Side-chain replacements in a nanobody against a lipocalin-like protein

The target was a lipocalin-like domain-containing protein, or one domain of it.

Target sequence: MKKLTLRFLSITLASFALIGFQSCSDDAKAGEGEALTQTELKTILNTDDIAGAADTTLAGLFAGNTAKTSTAKDGECYSAVYSETGFVATFNNCVLNGTDNVNGTVTVTYEAGEETASFTATYQDFYVGKIKITGTRTFEMSASSDQTSIIFSVVSNVSVEMEDGSVISENGTKTFGITFGDSLESAIFTLSGSWTVEADGNTYAVETLEDLQGNASCQYMTTGTMVVSKNGLAVTVDFGNGECDNTVTIIYPNGATEELTL

Starting nanobody, numbered sequentially like the target: QVQLVESGGGLVQAGGSLRLSCAASGYIESVKVMGWFRQAPGKEREGVAAMFPRSSIMLYADSVKGRFTISRDKGKNTVYLQMDSLKPEDTATYYCAATYNGFFFFGPRQWGQGTQVTVSS

A model of the two together, with the target as the first chain:
Amino acid sequence: MKKLTLRFLSITLASFALIGFQSCSDDAKAGEGEALTQTELKTILNTDDIAGAADTTLAGLFAGNTAKTSTAKDGECYSAVYSETGFVATFNNCVLNGTDNVNGTVTVTYEAGEETASFTATYQDFYVGKIKITGTRTFEMSASSDQTSIIFSVVSNVSVEMEDGSVISENGTKTFGITFGDSLESAIFTLSGSWTVEADGNTYAVETLEDLQGNASCQYMTTGTMVVSKNGLAVTVDFGNGECDNTVTIIYPNGATEELTL
Amino acid sequence: QVQLVESGGGLVQAGGSLRLSCAASGYIESVKVMGWFRQAPGKEREGVAAMFPRSSIMLYADSVKGRFTISRDKGKNTVYLQMDSLKPEDTATYYCAATYNGFFFFGPRQWGQGTQVTVSS
Repeated sequence: MKKLTLRFLSITLASFALIGFQSCSDDAKAGEGEALTQTELKTILNTDDIAGAADTTLAGLFAGNTAKTSTAKDGECYSAVYSETGFVATFNNCVLNGTDNVNGTVTVTYEAGEETASFTATYQDFYVGKIKITGTRTFEMSASSDQTSIIFSVVSNVSVEMEDGSVISENGTKTFGITFGDSLESAIFTLSGSWTVEADGNTYAVETLEDLQGNASCQYMTTGTMVVSKNGLAVTVDFGNGECDNTVTIIYPNGATEELTL
Repeated sequence: QVQLVESGGGLVQAGGSLRLSCAASGYIESVKVMGWFRQAPGKEREGVAAMFPRSSIMLYADSVKGRFTISRDKGKNTVYLQMDSLKPEDTATYYCAATYNGFFFFGPRQWGQGTQVTVSS
């Protein structure tokens, strides 16, 4: 029996070792402002991974509970205490989808709905290492009309306080889907979304153009594209043509390309 | 852990119907997902239907969608698989499964002992 470790709610964690280099042409008539660097791009992607570190766990704790009041323990590192209106999840030094040192609490409140299942996660004392996450993420879990896909919609409004005290805000939406084939193990994963990141006086916009896709046998997204922009100057991030690897291609407005290792 | 007992298998003509039952007992409060797998001789076990009890979401593999229906008795820890328009290729041992992971398809599962379904032409 194989364990599946696909990190389908997060794009990935990457090393921050490198300074970004000149990326766009000086000759482009892009909007005002500085070109987007590789370092800024990695920061945007890593912030999204950190903000979503508990998403899969919270969705699972929500989806599976059938008792009106109970305590659930899945593994050694987290637990939930349920009530009629929600649950409180507690994390003790968890590793969640490759994100280490997850600690603290998240309060989940159920929302009403007959044909959809929704909940809001409130982050108050929640940490990834020394990085503090505060705010809310609202989840909606549903099935496609043909019942061969499960869909998660996430509306995020969070602040990430870095170890140095700087604050990064992430606001927007993501939609994650699992579409099943001939068996429930034969699945395609999809991710789409539109969100903003605010850091150091800059606003960055992220939007998927072609849904990101992956499968159960690959830790990384294998196809799809997203646009990341800073003050109107954008790059396209291309996740590839189906090969399972940890690289993406950055496409600049002038057509130049670079490879980023995730 | 949770204990699962399947029943309702048997021999049926193509085009016929069967209803499988899976009774769950023991440590059931932590069960996240219940569903059905099947295994034909010489083949790997494959998942065909699952349900998420909290949200009432039901999911099907494309190979059985429209012909199989998963359901639950809320008062009894019992999951059913209604199998209609049966085909010879549906011949398999059918296993009930439960998991403590909200992504049933991608994690450890607890299994019943299985019930045989044989569809003759």

Every structure and outcome here was computed rather than measured, with effects judged by comparing predicted interfaces.

The first mutant carried L59→F in CDR2, where the leucine rested against target I150 and F180. It came out far behind the starting design, the initial reference, in the prediction. The nanobody could not be placed reliably, so the new contacts were unknown. Phenylalanine is also hydrophobic, but its rigid ring may have been too bulky for this spot.

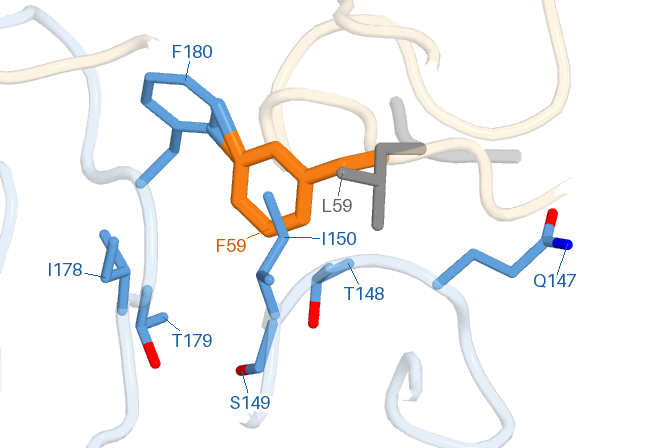
L59→F near target I150 and F180, with the old side chain gray, the new one orange and target residues blue. Only one of the repeated predictions is pictured each time, with dashes for its possible hydrogen bonds; a bond that most other predictions lack is treated as absent in the text.

The next replacement, L59→E, changed the same leucine beside target I150 and F180. The calculation strongly disfavored it and gave no dependable binding position. Burying a carboxylate among nonpolar side chains probably meant shedding water without gaining a polar partner.

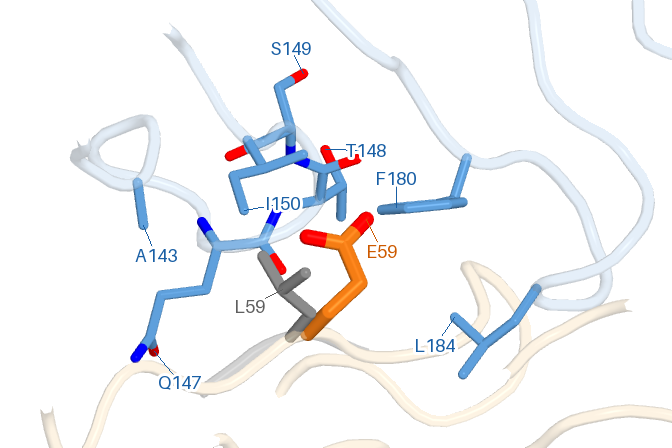
L59→E beside target A143, I150 and F180.

S55→Y enlarged a CDR2 serine that touched target A117. This mutant was predicted to bind more tightly and became the reference. The tyrosine lay against target F62, T116, A117 and M141 and hydrogen bonded to the backbone of F62. Elsewhere, binder F106 gained target I178 and A187, while binder F52 lost A63 and binder R54 lost F62 and Y110. The ring plausibly covered a largely nonpolar patch that serine could hardly reach.

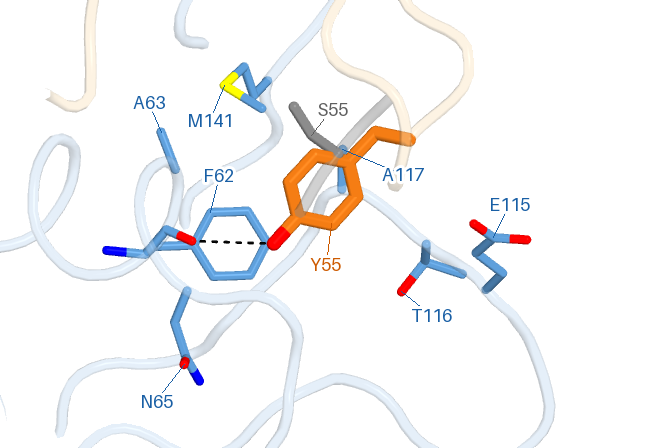
S55→Y among target F62, T116, A117 and M141.

P53→G and G102→S were made together. The CDR2 proline had no lasting contact, and the CDR3 glycine grazed target G60 and A63. The pair fell far behind in the prediction, with no trustworthy placement. Glycine may have loosened CDR2, or serine may have crowded a close approach to the target helix, but the effects could not be separated.

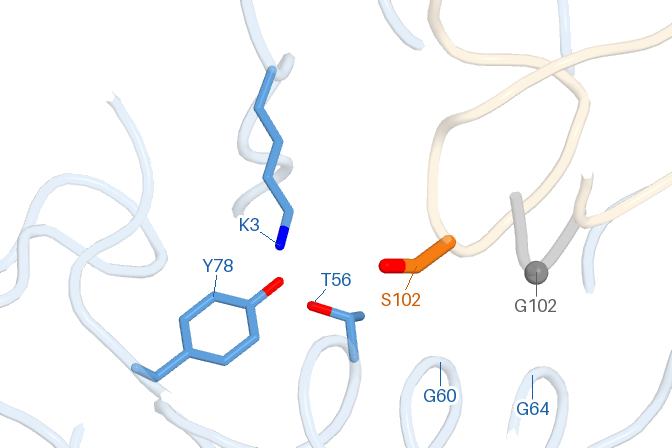
G102→S near target T56, G60 and G64.

P53→K changed that proline again, along with Y55→V at the tyrosine covering target F62, T116, A117 and M141. The mutant came out about level in the prediction, and the reference stayed. Lysine found no regular partner, and valine kept only target A117. Binder R54 regained target F62, and binder F106 lost target A187. The arginine may have partly compensated for the missing ring, which was evidently dispensable in this combination.

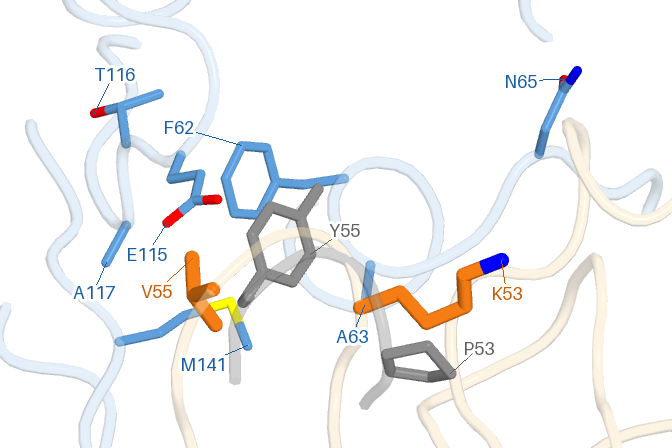
Y55→V and P53→K with target F62, A117 and M141.

In CDR3, G102→R replaced the glycine near target G60 and A63, and F106→P removed a ring touching target I178, S183, L184 and A187. Binding was predicted to be weaker. The nanobody shifted, arginine made no consistent contact, and proline only brushed target L184. Binder F105 also lost target F180. Reduced nonpolar contact or an altered loop shape could have been responsible.

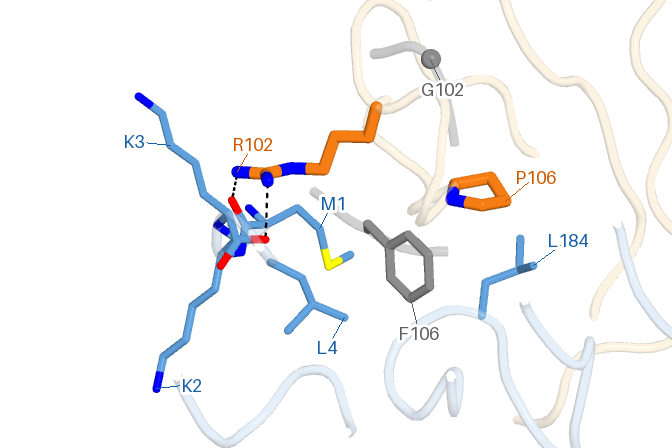
G102→R and F106→P with target K3, L4 and L184.

R54→M was paired with Y55→L. The arginine lightly touched target N65, T66 and E115, while the tyrosine occupied the patch around target F62 and M141. The calculation disfavored this mutant by a wide margin. Neither new side chain held a contact, the nanobody moved, and binder I57 lost target S142 and A143. Since valine had been tolerated at 55 alongside K53, losing tyrosine alone seemed an incomplete explanation. The missing arginine or the shape of leucine may have mattered.

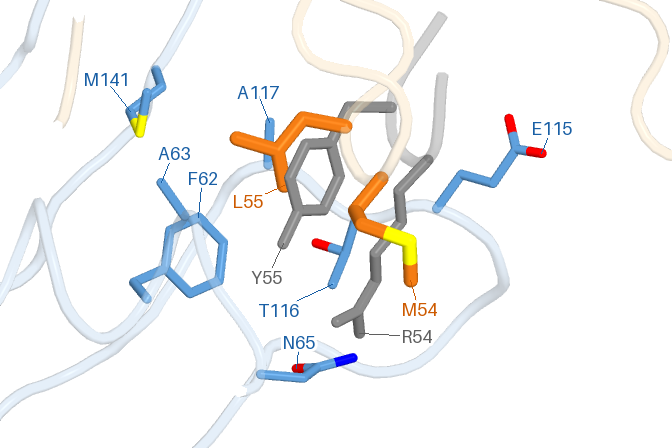
Y55→L and R54→M near target F62, N65, E115 and M141.

Another mutant combined R54→Y, F105→V and F106→M. The arginine skimmed target N65, T66 and E115, binder F105 leaned on target F180, and binder F106 met target I178, S183, L184 and A187. This combination came out behind in the prediction. Tyrosine had no stable partner, valine only grazed target I178, F180 and L184, and methionine lay against target L4 and T5. Binder F104 picked up target F180, perhaps too little to offset the packing lost around it.

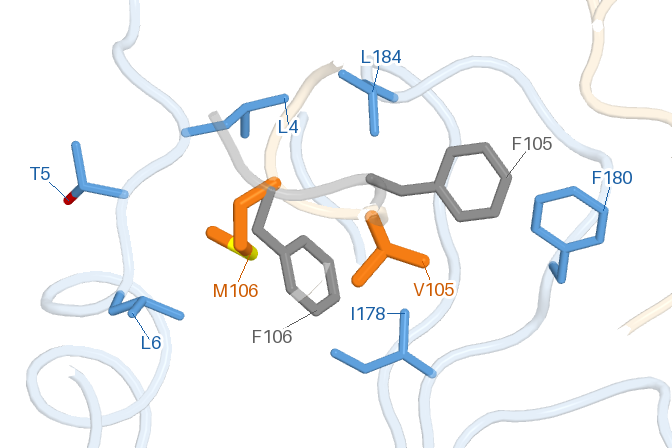
F106→M and F105→V with target L4, T5, I178, F180 and L184.

L59→P and F105→N changed residues that both touched target F180, with the leucine also reaching target A143, S149 and I150. The mutant was predicted to bind much more weakly, and its position was uncertain. Proline lacks a backbone NH and could have distorted the strand at 59, while asparagine offered less nonpolar surface at 105.

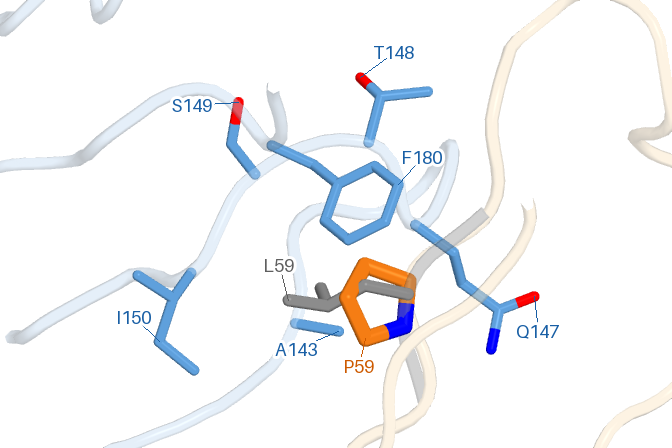
L59→P beside target A143, S149, I150 and F180.

Y55→Q and L59→Q put amides in place of the tyrosine on target F62 and M141 and the leucine on target I150 and F180. The prediction put this mutant far behind and yielded no reliable complex. Polar groups probably suited these patches poorly, and the earlier results at 59 suggested that losing leucine could have been enough.

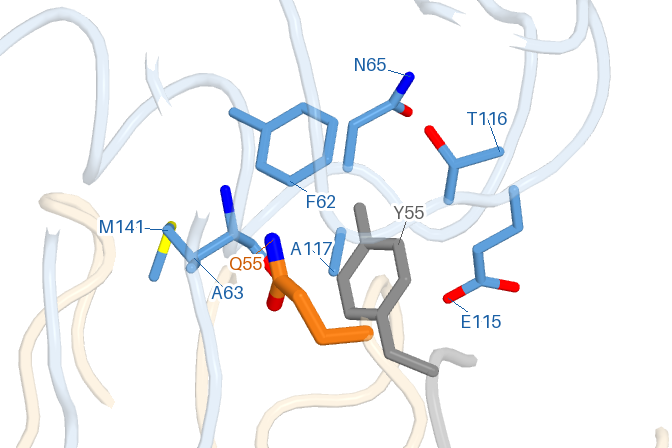
Y55→Q among target F62, T116, A117 and M141.

K32→N in CDR1 came with Y100→D in CDR3. The lysine touched target G64, and the tyrosine had no persistent contact. The calculation favored the pair, which joined Y55 in the new reference. Asparagine kept target G64 and hydrogen bonded to the backbone of target A63, while aspartate brushed target G64 and T66. Binder K65 gained target T148, though binder F106 lost target I178 and A187. Short polar groups may have fitted the exposed backbone at this helix end, but neither replacement was tested alone.

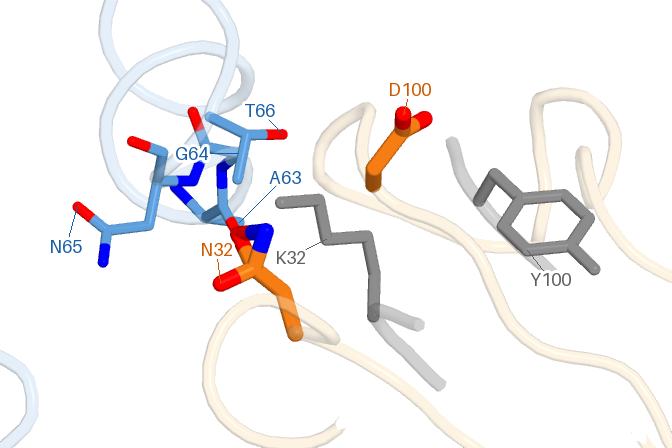
K32→N and Y100→D near target A63, G64, N65 and T66.

Y55→D, L59→F and R109→M followed. The tyrosine covered target F62, T116, A117 and M141, the leucine met target A143, I150 and F180, and the CDR3 arginine had no regular partner. Predicted binding was far weaker, with no credible placement. Phenylalanine at 59 had already been strongly disfavored alone, and a charge on the patch facing 55 may have added to the cost.

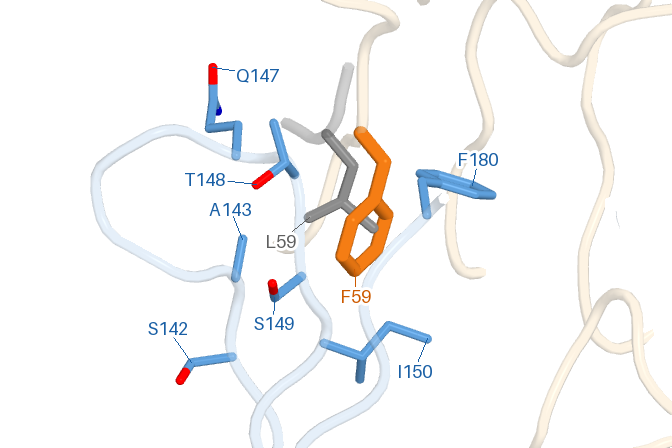
L59→F beside target A143, I150 and F180.

F52→Q, D100→N and R109→I were then combined. The CDR2 phenylalanine sat against target M141 and I150, the aspartate grazed target G64 and T66, and the arginine made no lasting contact. This mutant was heavily disfavored by the calculation. The nanobody docked differently, with glutamine and asparagine unengaged and isoleucine just reaching target Q219. Losing the ring at 52 may have removed a hydrophobic anchor, although the other replacements could have contributed.

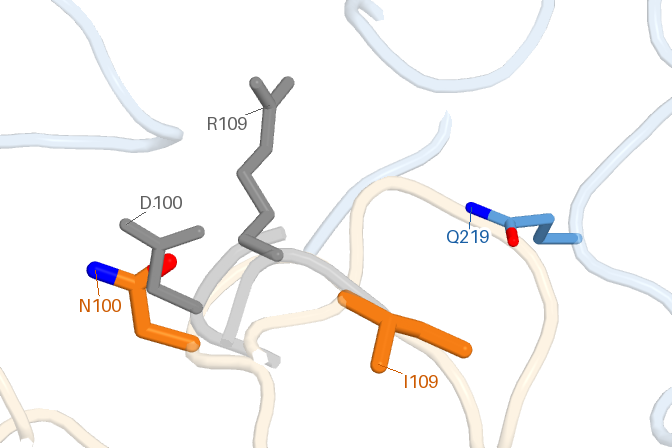
D100→N and R109→I with target Q219.

F52→Y, P53→L and F105→D made up the next mutant. Binder F52 touched target M141 and I150, the proline had no consistent contact, and binder F105 lay against target I150, I178 and F180. The mutant came out ahead in the prediction and became the reference. Tyrosine contacted target A63 and I150, leucine found no partner, and aspartate only skimmed target L184. Binder K65 lost target T148. Keeping a ring at 52 probably preserved useful packing, but the contacts did not explain the gain, and no single replacement could be credited.

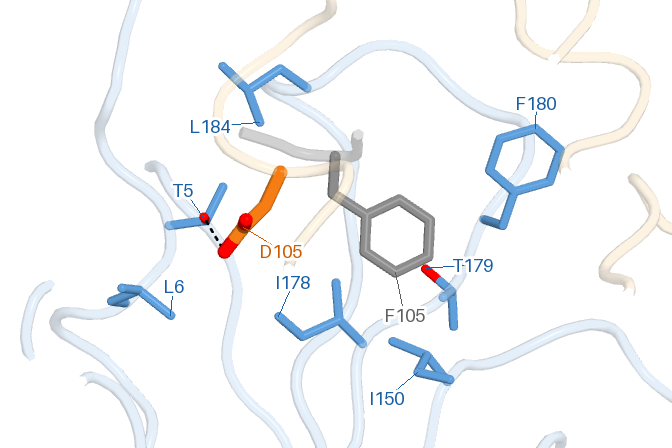
F105→D near target I150, I178, F180 and L184.

That mutant was the best design overall and was predicted to bind far more tightly than the start, with a confidently modelled interface. It carried K32→N, F52→Y, P53→L, S55→Y, Y100→D and F105→D.

Final sequence: QVQLVESGGGLVQAGGSLRLSCAASGYIESVNVMGWFRQAPGKEREGVAAMYLRYSIMLYADSVKGRFTISRDKGKNTVYLQMDSLKPEDTATYYCAATDNGFFDFGPRQWGQGTQVTVSS

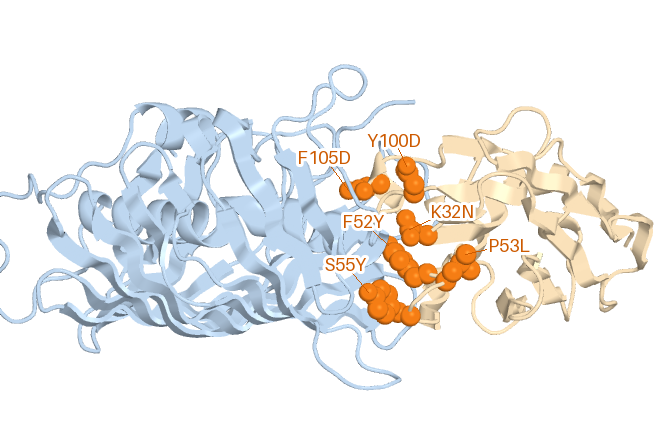
The whole final complex, with the target pale blue, the binder pale orange and side chains that differ from the start as orange spheres.

Against this target, the predictions favored a hydrophobic CDR2 face. Binder position 59 was best left as leucine, fitted against target A143, S149, I150 and F180. An aromatic ring at 52 covered target I150, and binder I57 lay along target M141 to A143. Tyrosine at 55, on target F62, A117 and M141, was the only gain shown in isolation, although valine with K53 did about as well.

Around that face, the calculation favored short polar residues at 32 and 100 as a pair, with binder N32 ultimately hydrogen bonding to target T66 and the backbone of G64. In CDR3, F103 sat among target L6, A59, G60, I150, F152 and I178, and binder F104 met target F180. Framework G47 and Y60 made backbone hydrogen bonds to target G181 and Q147, respectively. These CDR3 rings and framework residues were never varied, so their importance was inferred from contacts alone. Binder positions 53 and 105 did not require their original proline and phenylalanine.

The predictions argued most clearly against an aromatic or acidic residue at 59. They also disfavored combinations that put proline or glutamine there, placed glutamine at 52, placed glutamine or aspartate at 55, enlarged G102, or replaced R54 or F106.